# Reading a Binder for a DUF1018 Protein, Edit by Edit

Our target today is a DUF1018 domain-containing protein from Eubacterium, and our binder is a small helical protein. A word of caution first: the labels of tighter and looser binding come from scoring predicted structures, so structures and outcomes alike are computed, not measured.

Target sequence: MPELSKSMTKRIYALAAVTGVLESGNKNDLLHNLVRGISGKDSVKALTGEEALQVIRKLEQLPKKPRKKQKKVEPPDPGAQPGMMSVPMQEKAWALIYELIDLDKKDGVPSRGTAGERMAGAIRKILYMDVELSDPFRWVDDEQAWLLIEQLKRYVSSRKAQRRKRQKGA

Starting binder sequence: NRRRFLRSLRRQIRRQKARFARDLAAFERRRASGESSPAELAREEAALRRMHRRISLAKALYHVFKNN

Predicted structure:
Amino acid sequence: MPELSKSMTKRIYALAAVTGVLESGNKNDLLHNLVRGISGKDSVKALTGEEALQVIRKLEQLPKKPRKKQKKVEPPDPGAQPGMMSVPMQEKAWALIYELIDLDKKDGVPSRGTAGERMAGAIRKILYMDVELSDPFRWVDDEQAWLLIEQLKRYVSSRKAQRRKRQKGA
Amino acid sequence: NRRRFLRSLRRQIRRQKARFARDLAAFERRRASGESSPAELAREEAALRRMHRRISLAKALYHVFKNN
Repeated sequence: MPELSKSMTKRIYALAAVTGVLESGNKNDLLHNLVRGISGKDSVKALTGEEALQVIRKLEQLPKKPRKKQKKVEPPDPGAQPGMMSVPMQEKAWALIYELIDLDKKDGVPSRGTAGERMAGAIRKILYMDVELSDPFRWVDDEQAWLLIEQLKRYVSSRKAQRRKRQKGA
Repeated sequence: NRRRFLRSLRRQIRRQKARFARDLAAFERRRASGESSPAELAREEAALRRMHRRISLAKALYHVFKNN
């Protein structure tokens, strides 16, 4: 049975800072809400080792855990807002959505709405963001954009692999 | 308990979304008025962006906690 250690405490605060659940001076931030939800306690220092490990596991599942050294995030466009989703990234995300629509058509899958509705749905599912259909990328920063594009690539790849199996079996 | 926590978190998300909507509307009015400097508008938009990200993070946490 692990006791609460200094390394566990340090890990919790490091993860909380990186993910953004820690807000200095706010006793009702998401970190403290998570601590209360797991343990019923108001502070990280009061946790048992088992409770601390549960907190760590939940924090590790949050979106701010991208693959280390994912090759370059596309460099900022000189004319774009720093740290924001660039026009080339927006174009790539649209291209991937249209590719998914195209694959669905080839497989006879019923339409699930417009391209805009599918993009908004993907952003909501992948990034947990509220989205306005008229400007779906408005609040997407460059890190979130990278995650969105990588996940959309995985959806396309999975669908292409599934199609290849069907064509091979036919 | 777990259910009580999830209900509390959902309420928090609703309150934060309502605050975000109000602050965004106020920002848009100030931007349209032309009375604010570009630097002041940039700071306000950055604050809105941080708030939007925190809401998204709370929603992600809700999902993670709900699914164990």

Let's look at how the starting design sits in the model. Two binder helices lie against the target. On the first, Phe5 rests against target Asn33, Leu34 and Gly37, while Phe20 and Leu24 cover target Trp139. Lys17 pairs with target Asp130, and Glu28 with target Arg138.

The second helix does much of the remaining work. Leu48, Arg49 and His52 also lean on Trp139. Arg53 forms a salt bridge with target Asp141, and Lys59 forms one with Asp130. Ser56, Lys59, Ala60 and His63 gather around target Tyr128, with Ser56 also touching Met129. Further along, Leu57, Ala58, Leu61 and Phe65 meet an oily stretch around target Leu30 and Leu34.

Each trial edits the running best, which for now is this starting design. Before reading past each set of edits, try a guess.

## Trial 1

The edits are histidine 52 to asparagine, leucine 57 to glutamine, valine 64 to arginine and phenylalanine 65 to tyrosine. With these edits, the overall complex seems much more loosely bound in the prediction, so the running best stays.

His52 had touched target Met129 and Trp139 and hydrogen-bonded to the backbone of Asp130; Asn52 keeps only Trp139. Leu57 had packed against target Gly20, Val21 and Leu30, Val64 against Lys58 and Gln61, and Phe65 against Leu34, Gly37 and Ile38. Their replacements hold no steady contact. A likely reason is that polar and charged side chains suit this greasy surface poorly, though the trial can't divide the blame.

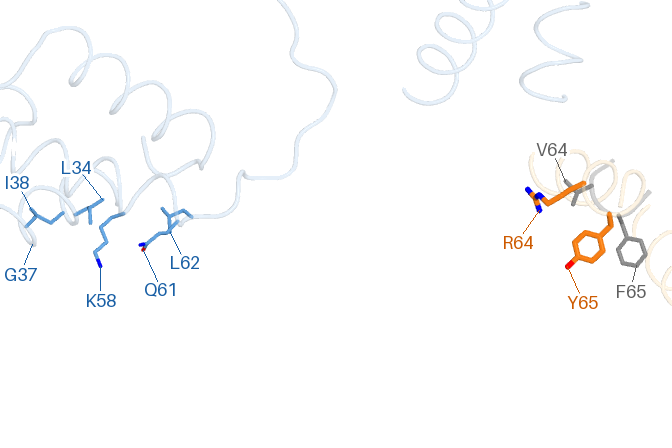
Valine 64 to arginine and phenylalanine 65 to tyrosine, with the old binder side chains in gray, the new ones in orange, and target residues including Leu34, Gly37, Lys58 and Gln61 in blue. In every panel, a dashed line is a polar contact in that particular model; the text counts only contacts that most of the models share.

## Trial 2

Next come leucine 24 to lysine and lysine 59 to tyrosine. For binding to the target, this pair is predicted to be strongly harmful, and the running best is unchanged.

Leu24 had covered target Trp139. Lys59 had lain on Tyr128 and paired with Asp130. The model offers no reliable placement for the new complex, so we can't read replacement contacts. We can infer that tyrosine 59 gives up the positive charge that answered Asp130, while lysine 24 brings a charge to a spot where an oily side chain had met an aromatic ring.

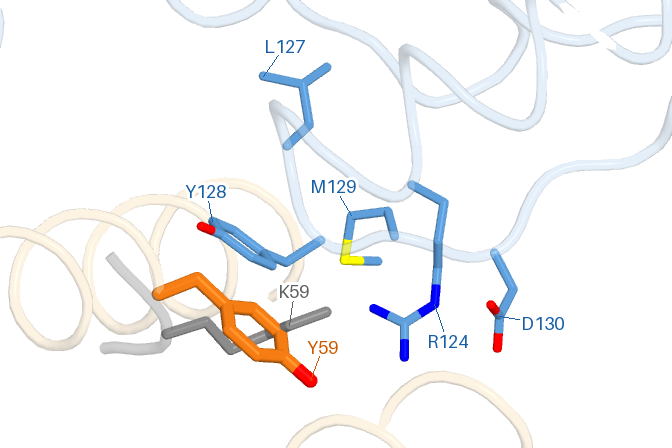
Lysine 59 to tyrosine on the binder, shown with target residues Tyr128, Met129 and Asp130.

## Trial 3

Here we have phenylalanine 20 to tyrosine and phenylalanine 65 to aspartate. Entry note: this variant is predicted to bind the target far less tightly than the running best, which therefore carries on.

Phe20 had packed on target Trp139, and Phe65 on Leu34, Gly37 and Ile38. Again the predicted pose is too uncertain to show what the new residues do. Tyrosine stays aromatic, whereas aspartate puts a negative charge where a large oily ring had been. That second change looks the more disruptive on chemical grounds, but the edits came together, so this is only an inference.

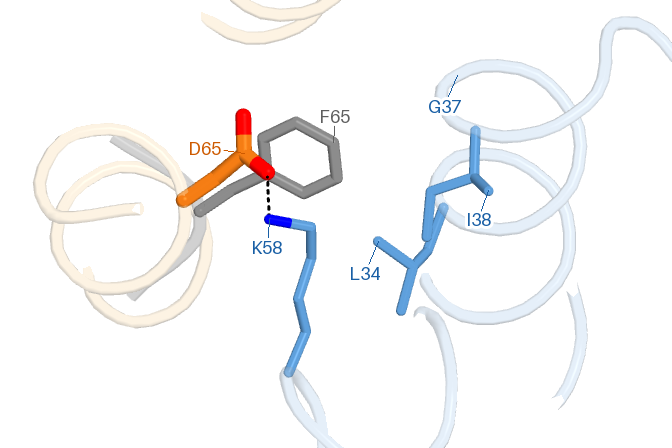
Phenylalanine 65 to aspartate on the binder, shown with target residues Leu34, Gly37, Ile38 and Lys58.

## Trial 4

The set is leucine 9 to aspartate, phenylalanine 20 to asparagine, arginine 49 to tyrosine and leucine 61 to aspartate. All told, the variant is predicted to bind the target much more weakly, and we keep the running best.

Leu9 had only grazed target Leu30. Phe20 had covered Trp139, and Leu61 had sat against Leu30 and Leu34. Arg49 had packed on Met84 and Trp139 while hydrogen-bonding to the backbone of Arg138. No trustworthy arrangement emerges for the edited binder. The probable trouble is the loss of oily surface, with two new negative charges facing a greasy region.

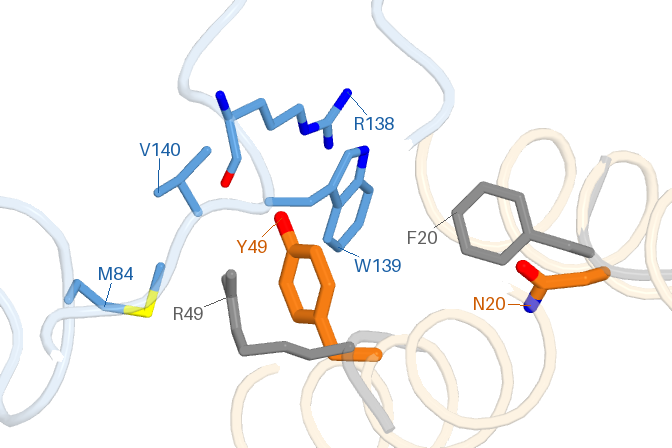
Arginine 49 to tyrosine and phenylalanine 20 to asparagine, with the variant laid onto the earlier binder's pose beside target residues Met84, Arg138 and Trp139.

## Trial 5

Now a gentler pair: leucine 48 to valine and leucine 61 to methionine. Per the model, these edits probably impair recognition of the target, and the running best holds its place.

Valine 48 still rests on target Trp139, as leucine did. Methionine 61 keeps its contact with Leu34 but loses the one with Leu30. Every side chain here is oily, so polarity isn't the issue. Perhaps shape and size matter: valine is smaller than leucine, and methionine fills space differently.

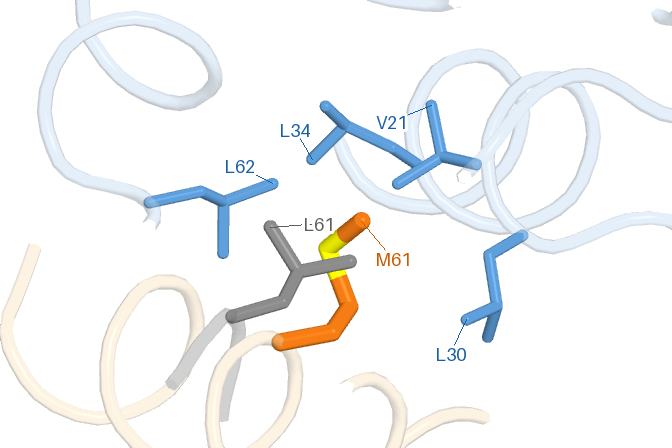
Leucine 61 to methionine on the binder, shown with target residues Val21, Leu30, Leu34 and Leu62.

## Trial 6

The edits are arginine 54 to alanine, leucine 57 to threonine, lysine 59 to glycine and histidine 63 to serine. The complex formed by the target and this binder is likely much looser than with the running best, so nothing is carried forward.

Arg54 had paired with target Glu23; alanine has no charge to do so. Threonine 57 keeps Leu30 but loses Gly20 and Val21. Glycine 59 only brushes Tyr128 and no longer reaches Asp130. Serine 63 retains both the packing and the hydrogen bond with Tyr128. Elsewhere, Glu45 meets Trp139, and Arg53 touches Lys65 and Gln144. Those gains apparently don't make up for the shed side chains.

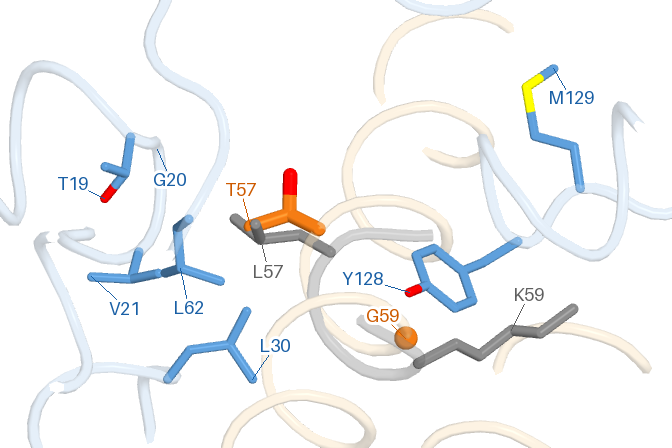
Leucine 57 to threonine and lysine 59 to glycine, shown with target residues Gly20, Val21, Leu30 and Tyr128.

## Trial 7

We turn to arginine 49 to leucine, leucine 57 to glutamate, phenylalanine 65 to methionine and asparagine 68 to threonine. With these edits, the overall complex seems far more loosely bound, by prediction, and the running best remains.

Arg49 had packed on target Met84 and Trp139 and bonded to the backbone of Arg138. Leu57 had lain against Gly20, Val21 and Leu30, and Phe65 against Leu34, Gly37 and Ile38. Asn68 had just skimmed Lys58. The model can't settle the new complex. Glutamate 57 is a plausible culprit, since it sets a charge against an oily pocket, but its companions may contribute.

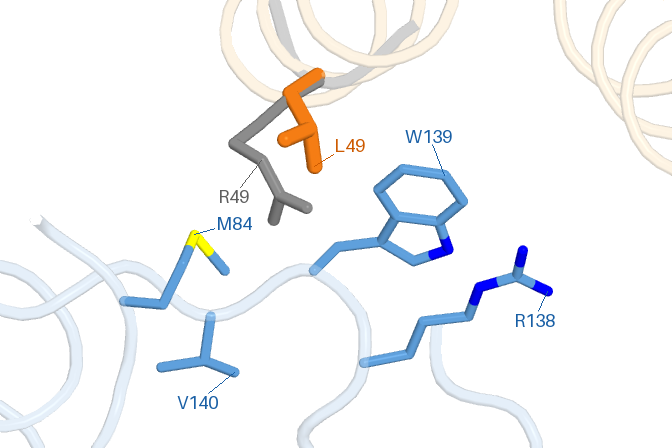
Arginine 49 to leucine, with the variant laid onto the earlier binder's pose beside target residues Met84, Arg138 and Trp139.

## Trial 8

This time we see leucine 24 to glutamate, glutamate 28 to proline, glutamate 45 to isoleucine and lysine 59 to glutamate. For binding to the target, the set is predicted to be severely harmful, leaving the running best as it was.

Leu24 had covered target Trp139, Glu28 had paired with Arg138, and Glu45 had lightly touched both. Lys59 had packed on Tyr128 and paired with Asp130. With no dependable pose, the new contacts are unknown. Charge offers a simple inference: glutamate 59 would face Asp130 with a like charge. Proline within a helix could also do damage.

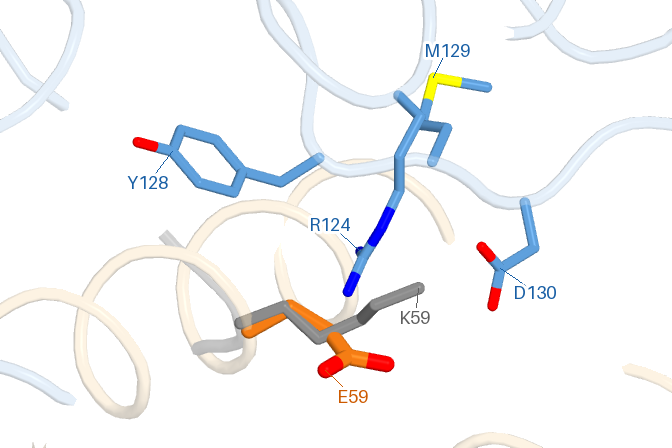
Lysine 59 to glutamate on the binder, shown with target residues Arg124, Tyr128, Met129 and Asp130.

## Trial 9

The pair is glutamate 28 to aspartate and histidine 63 to threonine. Entry note: this variant is predicted to bind the target less tightly than the running best, which goes on unaltered.

Aspartate 28 preserves the salt bridge with target Arg138. Threonine 63 still packs on Tyr128, but the hydrogen bond histidine made there is gone. Lys59, though unedited, also stops packing on Tyr128. The weaker hold on that tyrosine may explain the result, as threonine is smaller than histidine and lacks its aromatic ring.

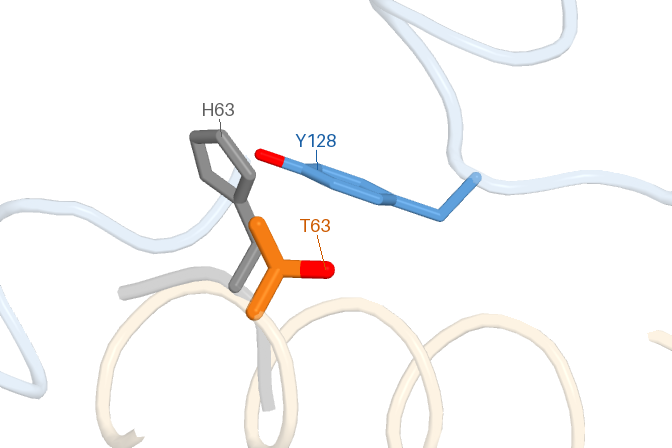
Histidine 63 to threonine on the binder, shown with target residue Tyr128.

## Trial 10

Consider arginine 53 to lysine and lysine 59 to glutamine. All told, the variant is predicted to bind the target more strongly, and both edits enter the running best.

Lysine 53 keeps the salt bridge with target Asp141, although it now sits near the like-charged Lys65. Glutamine 59 gives up the packing on Tyr128 and the salt bridge with Asp130, and instead its side chain hydrogen-bonds to the backbone of Tyr128. Gln12 also loses its hydrogen bond to Asn33. On paper that's a mixed exchange, and the contacts alone don't explain the gain.

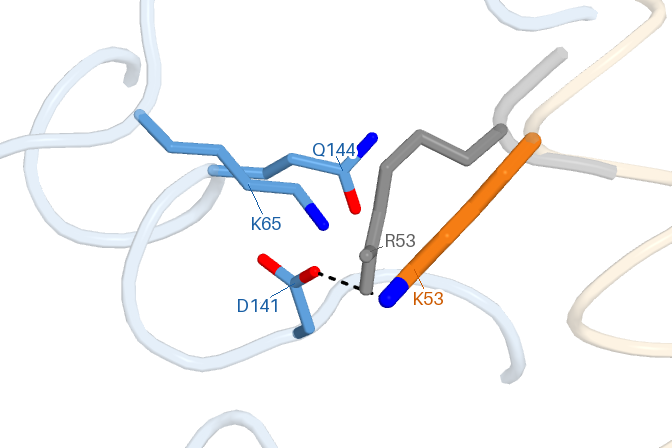
Arginine 53 to lysine on the binder, shown with target residues Lys65, Asp141 and Gln144.

## Trial 11

On the new background come phenylalanine 5 to leucine and alanine 60 to methionine. Per the model, they probably impair recognition of the target, so neither is kept.

Leucine 5 holds target Gly37 and picks up Leu34 but drops Asn33. Methionine 60 reaches Pro63 and Leu127 as well as Tyr128. Lys53 gains a salt bridge with Glu143, Gln12 regains Asn33, and Arg54 touches Glu23. Against that, Ser56 leaves Met129, Val64 leaves Lys58, and Phe65 leaves Gly37. The contacts don't clearly account for the decline; more touching isn't automatically better.

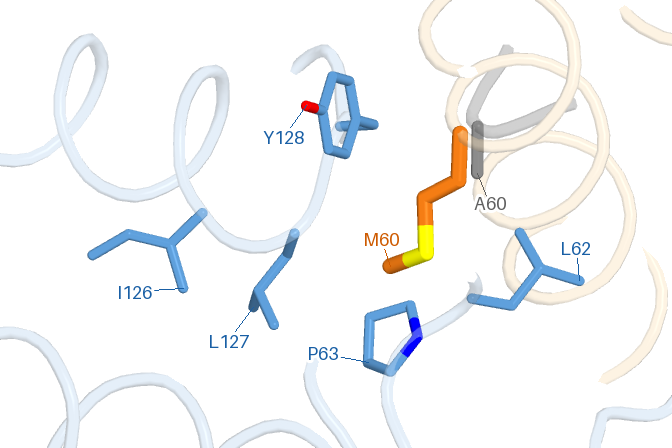
Alanine 60 to methionine on the binder, shown with target residues Leu62, Pro63, Leu127 and Tyr128.

## Trial 12

The edits are asparagine 1 to serine, arginine 2 to glutamate, leucine 57 to isoleucine and phenylalanine 65 to valine. The complex formed by the target and this binder is likely tighter than with the running best, and all of them are carried forward.

Serine 1 forms a backbone-to-backbone hydrogen bond with target Gly37. Arginine 2 had no steady contact; glutamate 2 pairs with Lys58. Isoleucine 57 keeps Gly20 but lets go of Val21 and Leu30, and valine 65 only grazes Leu34 and Lys58. Lys53 now pairs with Glu143 too. The opposite charges at Glu2 and Lys58 may help, though no edit is isolated.

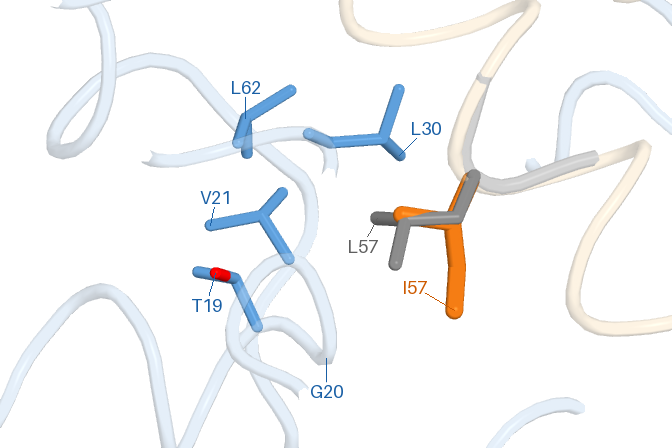
Leucine 57 to isoleucine on the binder, shown with target residues Thr19, Gly20, Val21 and Leu30.

## Trial 13

Now lysine 53 to aspartate and valine 64 to glycine. With these edits, the overall complex seems much more loosely bound in the prediction, and the running best stands.

Lys53 had paired with target Asp141 and Glu143, while Val64 had packed on Lys58, Gln61 and Leu62. The edited complex has no pose worth interpreting. Still, aspartate reverses the charge facing two acidic target residues, which probably brings repulsion. Glycine 64 also removes an oily side chain, so the two effects stay tangled.

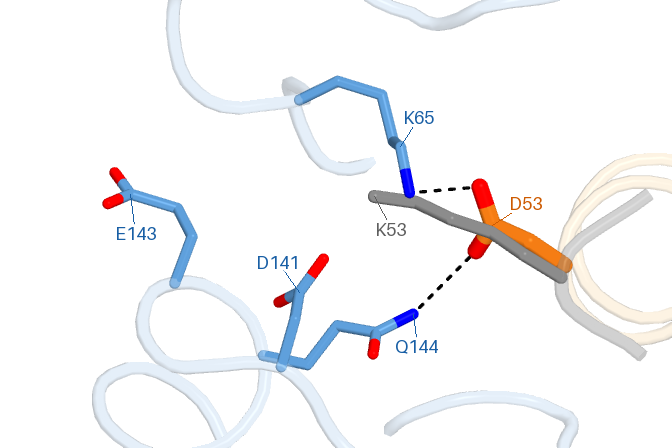
Lysine 53 to aspartate on the binder, shown with target residues Lys65, Asp141, Glu143 and Gln144.

## Trial 14

We have leucine 24 to valine and serine 56 to isoleucine. For binding to the target, the pair is predicted to be harmful, and the running best doesn't move.

Valine 24 still covers target Trp139. Isoleucine 56 keeps Met129 and adds Tyr128. Yet His52 loses its hydrogen bond to the backbone of Asp130, Lys53 loses Glu143, and Arg49 comes near the like-charged Arg138. Perhaps the bulkier isoleucine disturbs its neighbors, a guess that fits these losses without proving the cause.

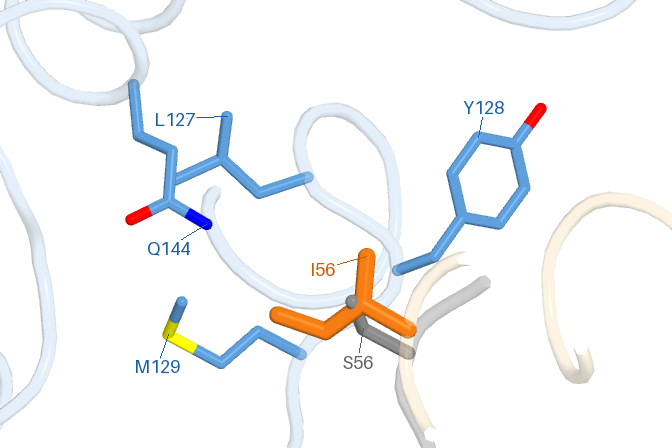
Serine 56 to isoleucine on the binder, shown with target residues Leu127, Tyr128, Met129 and Gln144.

## Trial 15

The set is lysine 17 to phenylalanine, leucine 24 to proline, isoleucine 57 to valine and asparagine 68 to aspartate. Entry note: this variant is predicted to bind the target far less tightly than the running best, so we set it aside.

Phenylalanine 17 merely skims target Asp130, where lysine had paired with it. Proline 24 no longer covers Trp139. Valine 57 actually touches more, adding Thr19, Val21 and Leu30 to Gly20, and aspartate 68 swaps contacts with Lys58 and Gln61 for a salt bridge with Lys58. Arg54 also pairs with Glu23, but His52 loses the Asp130 backbone and Ser56 loses Met129. Proline's poor fit within a helix may be part of the problem.

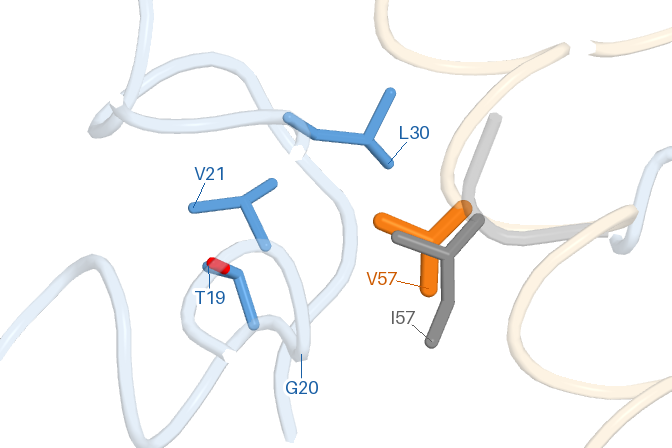
Isoleucine 57 to valine on the binder, shown with target residues Thr19, Gly20, Val21 and Leu30.

## Trial 16

Finally, lysine 17 to arginine, glutamate 28 to aspartate, arginine 31 to isoleucine and serine 56 to glutamate. All told, the variant is predicted to bind the target much more weakly, and the running best is retained.

The whole pose shifts. Arginine 17 misses target Asp130 despite keeping lysine's charge, and aspartate 28 misses Arg138. Isoleucine 31 removes a like charge near Arg138 but finds no steady partner, and glutamate 56 loses Met129. Leu24 and Leu48 leave Trp139, and Arg49 leaves Met84. One possible factor is the charge placed at position 56 beside oily Met129, but the contacts can't say which edit moves the binder.

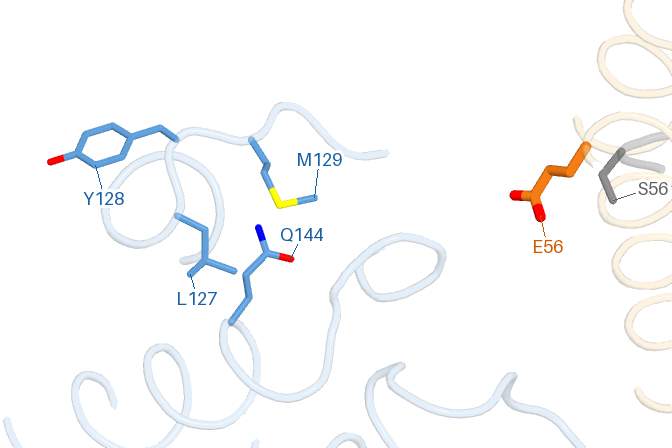
Serine 56 to glutamate on the binder, shown with target residues Leu127, Tyr128, Met129 and Gln144.

## The final design

The overall best is the binder from Trial 12, which also carries the edits of Trial 10. It is predicted to bind far better than the starting design, and its modelled interface is confident.

Final binder sequence: SERRFLRSLRRQIRRQKARFARDLAAFERRRASGESSPAELAREEAALRRMHKRISIAQALYHVVKNN

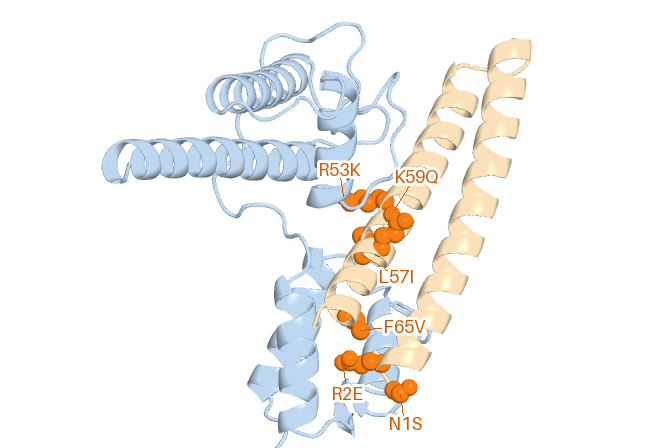
The whole final complex, with the target in pale blue, the binder in pale orange, and the side chains that differ from the start as orange spheres.

## What this target wants from a binder

Every trial combined edits, so these lessons are what the predictions favor, not isolated effects.

Around target Trp139, they favor oily side chains at binder positions 20, 24 and 48, with Phe20, Leu24 and Leu48 retained throughout. Arg49 and His52 complete that patch, and every replacement tried at either arrived in a losing set.

Near target Tyr128 and Met129, they favor small Ser56 and Ala60, glutamine at 59 and histidine at 63. Larger residues at 56 and 60 came with weaker predictions, even where they added contacts.

For charge, a positive residue at 53 suits target Asp141 and Glu143, Lys17 suits Asp130, and Glu28 suits Arg138. Glu2 opposite Lys58 looks promising. Avoid reversing the charge at 53.

Along Leu30 and Leu34, keep Leu61, and keep position 57 oily: polar or charged versions all sat in losing sets, though so did valine. Phe5 is worth keeping too. Position 65 is less clear, since valine there joined a winning set despite touching little.

Above all, be wary of proline in the helices and of charges set against oily patches, and don't judge an edit by how much it touches.